The binder covers a patch of helix and loop on an RGS domain-containing protein from Spongospora subterranea, where exposed hydrophobic side chains lie among charged ones. All structures and binding effects described here are computed predictions, not laboratory measurements.

Target sequence: MYKLGKGGQASATNDTKQHELERFLRTEKGFAAFKAHLMKEFSVENLLFWSDVQKFKASCTGDSQMTSSTLQIANDIYHKYLAEEAPLEVNLPSELIKQFRQEIFVLSLDGSTINSNTFDKAAFQILELMKVDSLKRFLLTNPPSWSEFQEENSDRPISIR

Starting minibinder, 67 residues: SKWDDKTPPEQLDYLTRKEAALEQKIADMERLIRTDGGNADVYRELKRLAEAALERTRRLLARLRAQ

Modelled complex:
Amino acid sequence: MYKLGKGGQASATNDTKQHELERFLRTEKGFAAFKAHLMKEFSVENLLFWSDVQKFKASCTGDSQMTSSTLQIANDIYHKYLAEEAPLEVNLPSELIKQFRQEIFVLSLDGSTINSNTFDKAAFQILELMKVDSLKRFLLTNPPSWSEFQEENSDRPISIR
Amino acid sequence: SKWDDKTPPEQLDYLTRKEAALEQKIADMERLIRTDGGNADVYRELKRLAEAALERTRRLLARLRAQ
């Protein structure tokens, strides 16, 4: 969960910076560069989690009923990142991780507790964590991928869509 | 606690736990290479990093045990 900081303008800048990281990660060059950075820091699970959530959301088109393949994707995300002793466990607030372990994924045989927004809070928290921690160190390396990204985005009109 | 504040038995316990955790990490990466091959390049690199850390941990354990 991100918080509005004191002095409103810094809070708006912080929100813009998180949105900017998300846009960077949606580019092929940005994702690859940040992935390489996180692998060196032994924290790439954060990016993999965020990426898998985006793939899950893409598999959940419209108001469609959850398919067995979409439920399998959700279960894979849970066991890879969120379950007790998950091999790529991500760091989340205890209240949120308990919700996954004790409500959403506990013994539910039909997946009725799972929808397209199931991972949204967690993905937002992980993106915030990467912004305040890993992104700072990435930017200190003066990465060309970031500079190129910023030049391209400052020259392009914002899509209204 | 910080490493410098640990007694030798506490240092041994810490490194023994770290050794076990690294062995589990390696096994997990091997499993993920088989079950999630689309990210196998990541899992191979994470495995290599864990193996290097395990080697260093085992060297420290050997030194502590020789004292």

At the start, binder helix 1 places D28, M29 and L32 against the target loop bearing P87 and L88. Helix 2 covers target K35, M39, F42, V44 and L88, and binder D36 and D41 form salt bridges with target K80 and K35, respectively. Each variant is made from the running best, initially this design.

## Variant 1: M29N

M29N, in helix 1, underperforms the starting design in silico. The methionine rests against target L88, whereas the shorter, polar asparagine only grazes target P87. The lost hydrophobic contact may outweigh new ones from binder L32 to target K80 and binder V42 to target L48. The substitution is not kept.

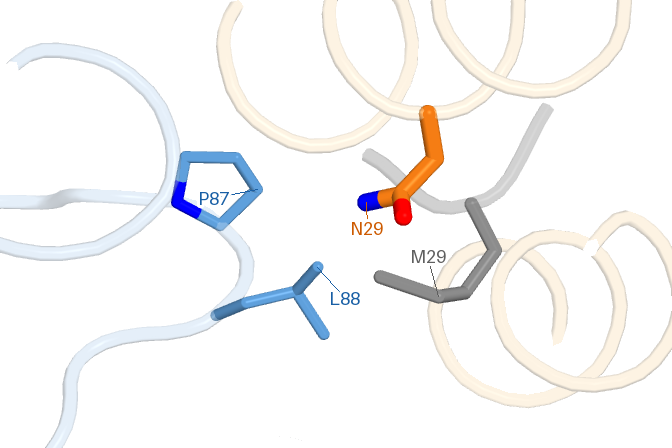
M29N beside target P87 and L88, with the old side chain in gray, the new one in orange and target residues in blue. These views use one predicted model apiece and draw its polar contacts as dashes; the text counts only contacts that most of the models share.

## Variant 2: E45Q

With E45Q in binder helix 2, predicted binding is stronger, and this variant becomes the running best. The glutamate lies against target M39; glutamine, whose amide can donate a hydrogen bond, bonds to that residue's backbone. Binder N39 also engages target K35 and L48, and binder Y43 hydrogen-bonds to target K80. These gains plausibly outweigh the contacts that binder V42 and L46 lose with target K35 and V44, respectively.

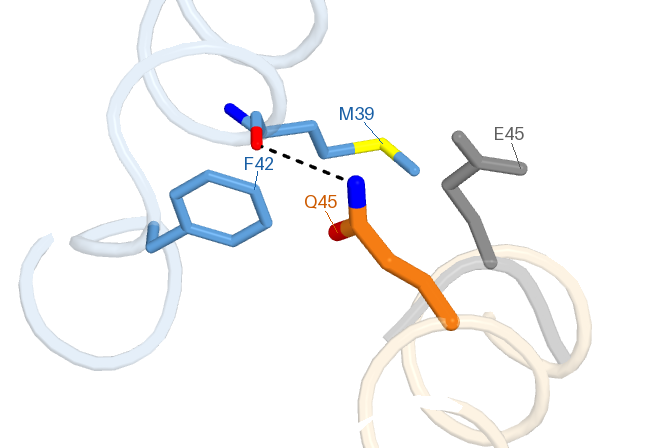
Binder E45Q with target M39 and F42.

## Variant 3: V42A

V42A, in helix 2, leaves predicted binding about the same, and valine stays. Alanine still touches target M39 and V44 but falls short of L48, suggesting that this last contact contributes little.

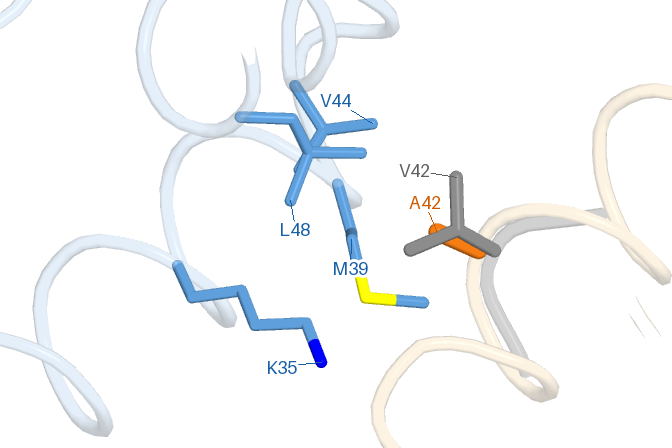
V42A among target K35, M39, V44 and L48.

## Variant 4: N39D

N39D, in the loop between the binder's helices, is predicted to destabilize the complex greatly and is dropped. Asparagine hydrogen-bonds to target K35 and leans on L48. Aspartate, although similar in shape, keeps neither contact and puts a negative charge near target D52, so repulsion is a likely contributor.

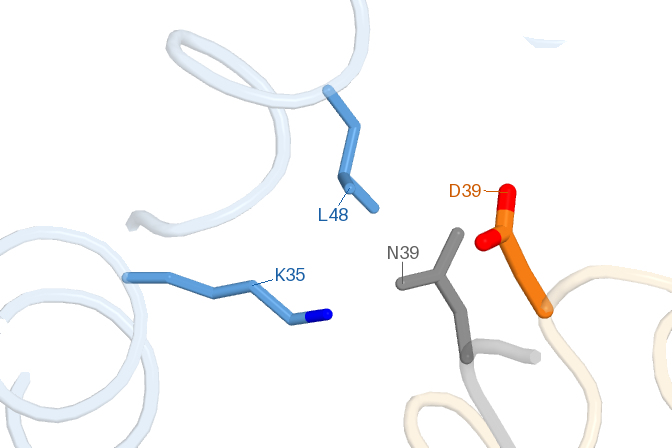
N39D near target K35 and L48.

## Variant 5: V42T+Q45R

The helix 2 variant V42T+Q45R is predicted to bind more weakly than the running best. Threonine hydrogen-bonds to target K35 and still meets M39, but gives up V44 and L48. Arginine touches target M39 without the backbone hydrogen bond. Binder L46 gains target M39 and V44, while binder N39 loses its contacts and D41 its salt bridge. The rearrangement around target K35 may be costly, but neither substitution can be blamed alone.

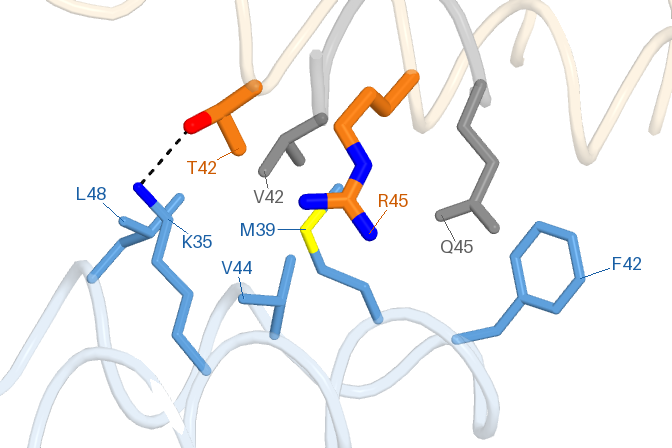
V42T+Q45R with target K35, M39, F42, V44 and L48.

## Variant 6: G37P+L46F

G37P+L46F is predicted to stabilize the complex, and both substitutions are carried forward. In helix 2, leucine only brushes target L88, whereas the larger phenylalanine settles against target E45 and L88, apparently filling space at the interface. Binder loop position 37 has no consistent target contact before or after, although proline may stiffen the loop. This variant does not separate the two effects.

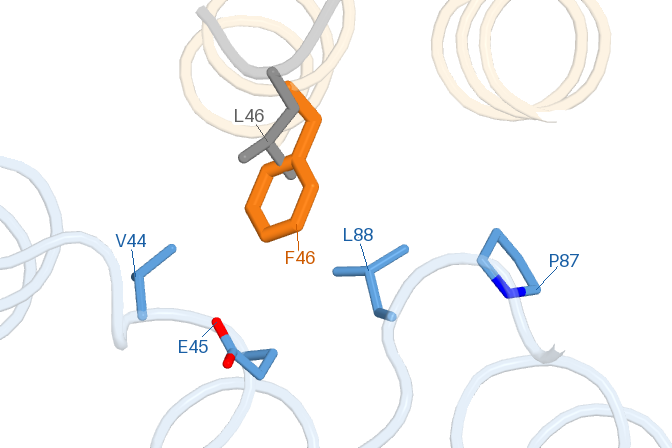
L46F with target V44, E45, P87 and L88.

## Variant 7: Q45G+L49K

Predicted binding is weaker with Q45G+L49K, both in helix 2, and neither is kept. Glycine loses the hydrogen bond to target M39 and most of glutamine's contact with M39 and F42; it may also loosen the helix. Lysine lies against target F42, as leucine does. Binder K25 gains a hydrogen bond to the target P87 backbone, binder F46 trades target E45 for V44, and binder Y43 loses packing with target K80. Each substitution's share is unresolved.

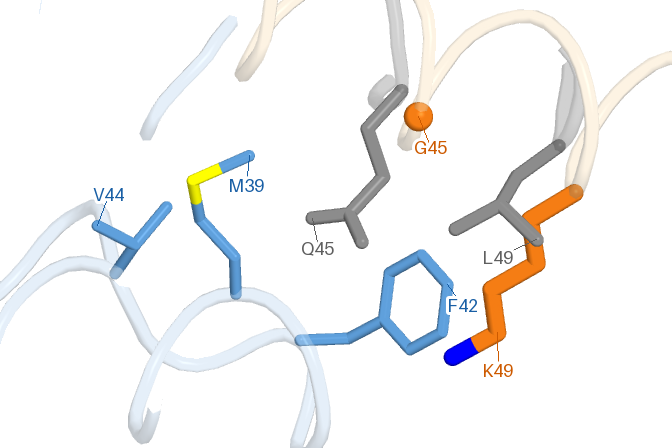
Q45G+L49K beside target M39, F42 and V44.

## Variant 8: M29N

M29N, now on a design carrying G37P+E45Q+L46F, outperforms the running best in silico and replaces it. Methionine's close contacts with target P87 and L88 become marginal with asparagine. However, binder A21 and K25 now reach target E85, with K25 forming a salt bridge. These gains are absent in variant 1, suggesting that the smaller side chain lets helix 1 settle favorably only in the altered background.

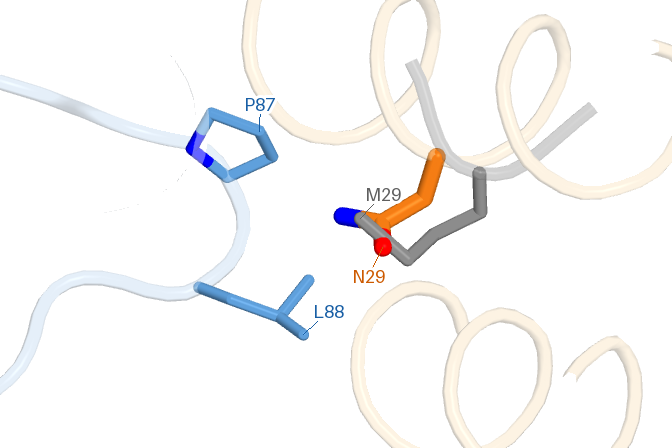
M29N next to target P87 and L88.

## Variant 9: N39L

The loop substitution N39L underperforms by a wide margin in silico and is discarded. Leucine cannot reproduce asparagine's hydrogen bond to target K35, and the binder can no longer be placed reliably, so its new contacts are unknown. Together with N39D, this suggests that the site beside target K35 and L48 suits a neutral, polar side chain.

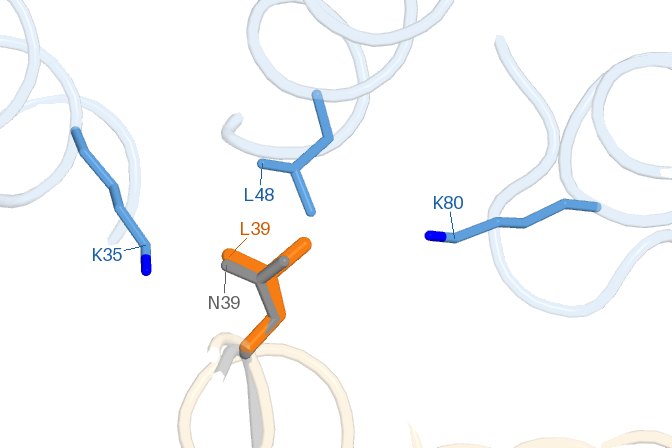
The N39L variant laid onto the earlier design's pose, with target K35, L48 and K80.

## Variant 10: K25N

With K25N in helix 1, predicted binding is much weaker, so lysine is retained. Lysine runs alongside target E85 and pairs with its charge. The short, neutral asparagine finds no lasting partner, and the binder shifts on the target, consistent with the salt bridge helping to hold it in position.

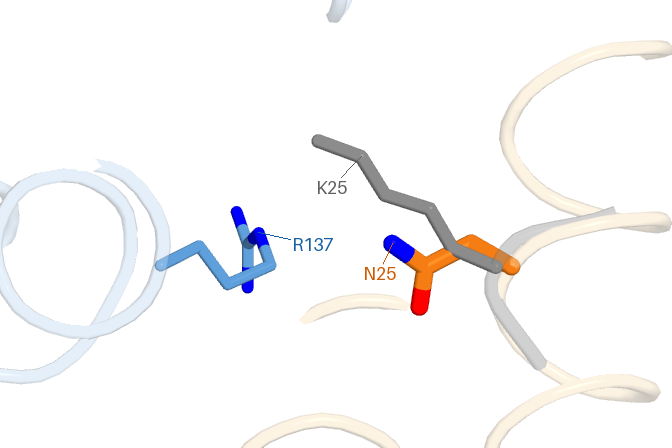
K25N with target R137, the old binder laid onto the new pose.

## Variant 11: Y43I

Y43I, in helix 2, is predicted to destabilize the complex severely and is not adopted. Tyrosine contacts target K80 and L88 and also hydrogen-bonds to K80; isoleucine merely skims L88. Hydrophobic character alone seems insufficient, although the roles of the ring and hydroxyl are not separated.

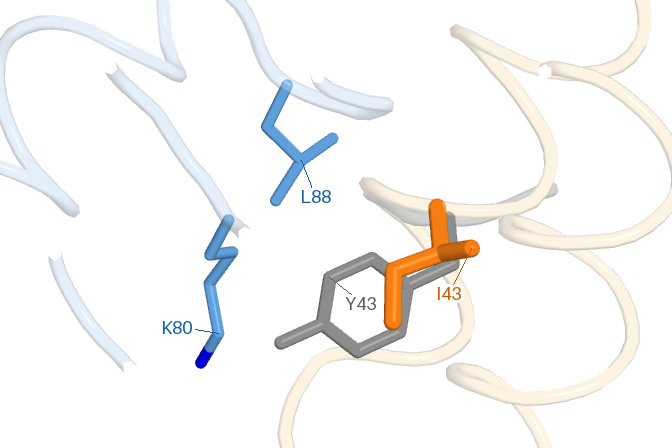
Y43I beside target K80 and L88.

## Variant 12: A21N

A21N, in helix 1, performs on a par with the running best in silico and is not carried forward. Both side chains touch target E85, and the added amide makes no new hydrogen bond to the target, which may explain the tie.

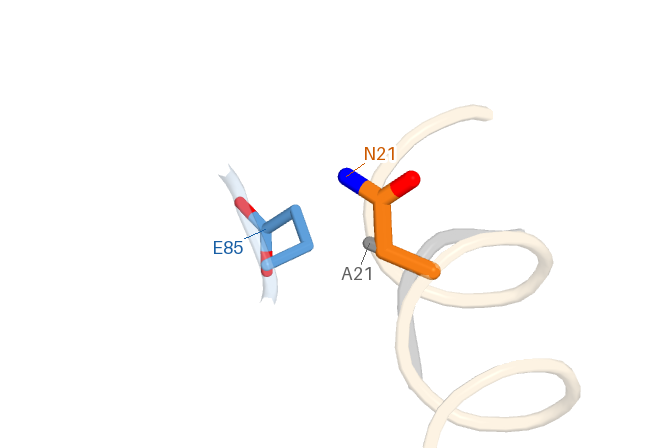
A21N next to target E85.

## Variant 13: K25E

The K25E variant is predicted to bind far more weakly and is set aside. It replaces the positive partner of target E85 with a negative one, and no reliable binding arrangement emerges. Repulsion is plausible, but K25N suggests that losing the lysine is damaging even without a charge reversal.

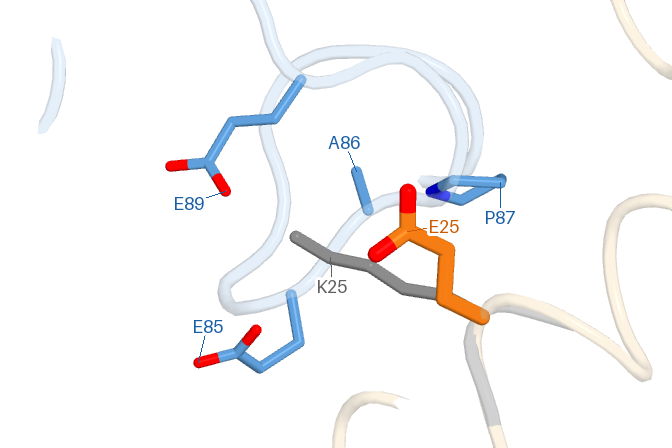
The K25E variant laid onto the earlier design's pose, with target E85, A86, P87 and E89.

## Variant 14: D36S

Predicted binding is essentially unchanged by the loop substitution D36S, and aspartate remains. Serine gives up the salt bridge with target K80 and makes no persistent contact in its place. This charge pair appears dispensable, perhaps because binder Y43 also engages that lysine.

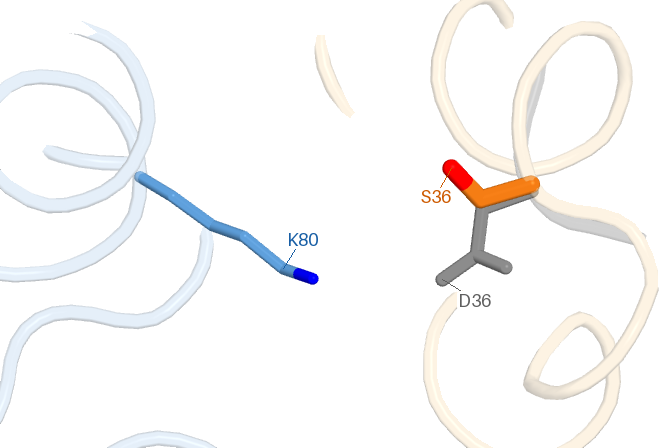
D36S near target K80.

## Variant 15: L32H

L32H, in helix 1, is predicted neither to stabilize nor to destabilize the complex appreciably, so leucine stays. Leucine touches target K80 and P87, while histidine keeps only K80. Its ring seems an adequate replacement despite the lost contact.

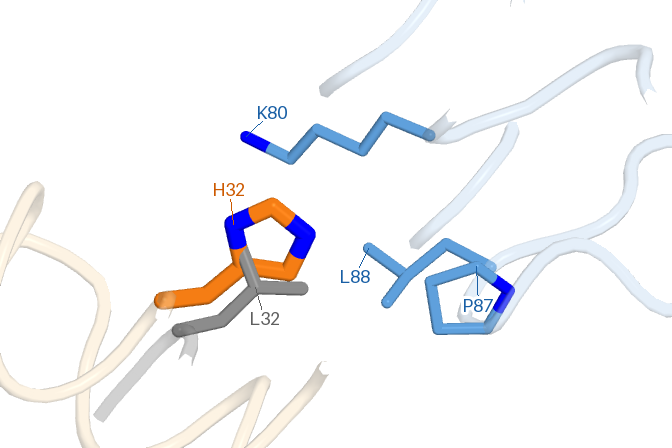
L32H with target K80, P87 and L88.

## Variant 16: F46L

F46L, which restores the original helix 2 residue, underperforms in silico, and phenylalanine is kept. Leucine maintains contact with target L88 but does not reach target E45. Because binder P37 is still present, this variant isolates a predicted benefit of phenylalanine, probably from its greater reach. The proline's own contribution remains unknown.

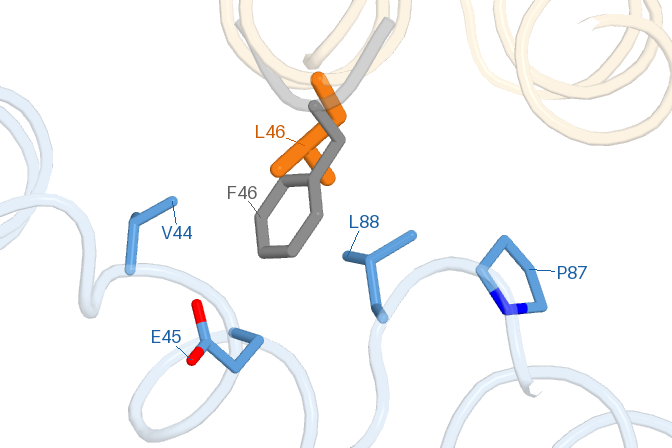
F46L among target V44, E45, P87 and L88.

## Variant 17: L32R

L32R makes predicted binding much weaker and is rejected. Arginine retains contact with target P87 but loses K80, and further along helix 1, binder A21 and K25 detach from target E85, breaking the salt bridge. Since the mostly neutral histidine is tolerated here, a long, positive side chain near target K80 may be what disturbs the helix.

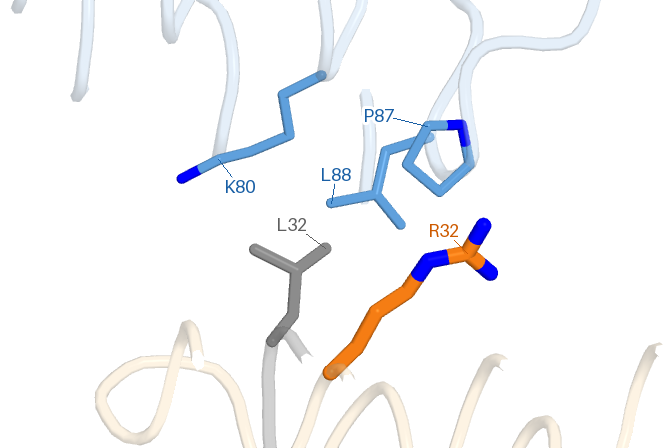
L32R beside target K80, P87 and L88.

## The final design

The overall best is variant 8, carrying M29N+G37P+E45Q+L46F. It is predicted to bind far more tightly than the starting design, and its interface is modelled with confidence.

Final sequence: SKWDDKTPPEQLDYLTRKEAALEQKIADNERLIRTDPGNADVYRQFKRLAEAALERTRRLLARLRAQ

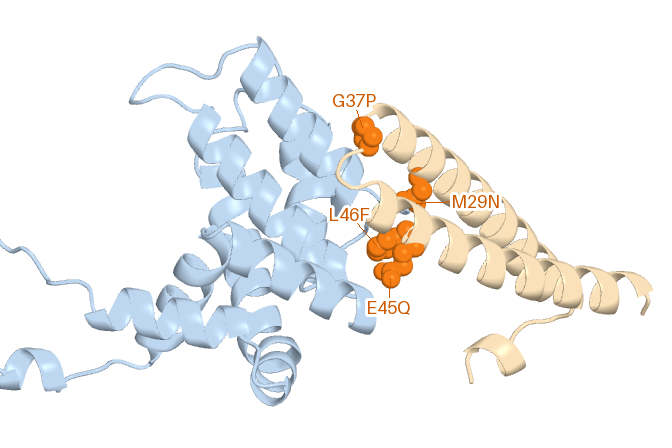
The whole final complex, with the target in pale blue, the binder in pale orange and side chains that differ from the start as orange spheres.

## What the target wants from a binder

The predictions favor three polar anchors on the binder: lysine at 25 to pair with target E85, asparagine at 39 to hydrogen-bond to target K35, and tyrosine at 43 to span target K80 and L88. They also favor glutamine at binder position 45, which reaches the target M39 backbone, and phenylalanine over leucine at 46, against target E45 and L88. Binder L32, V42 and L49 supply further hydrophobic contact, with histidine tolerated at 32 and alanine at 42. Binder positions 21 and 36 accept the small polar replacements tried, while asparagine at 29 helps only in the later background.

The predictions argue against placing like charges together, whether an acid at binder 25 or 39 or arginine at 32. They also disfavor replacing K25 with a short, neutral residue, and exchanging the hydrogen-bonding side chains of binder N39 and Y43 for purely aliphatic ones.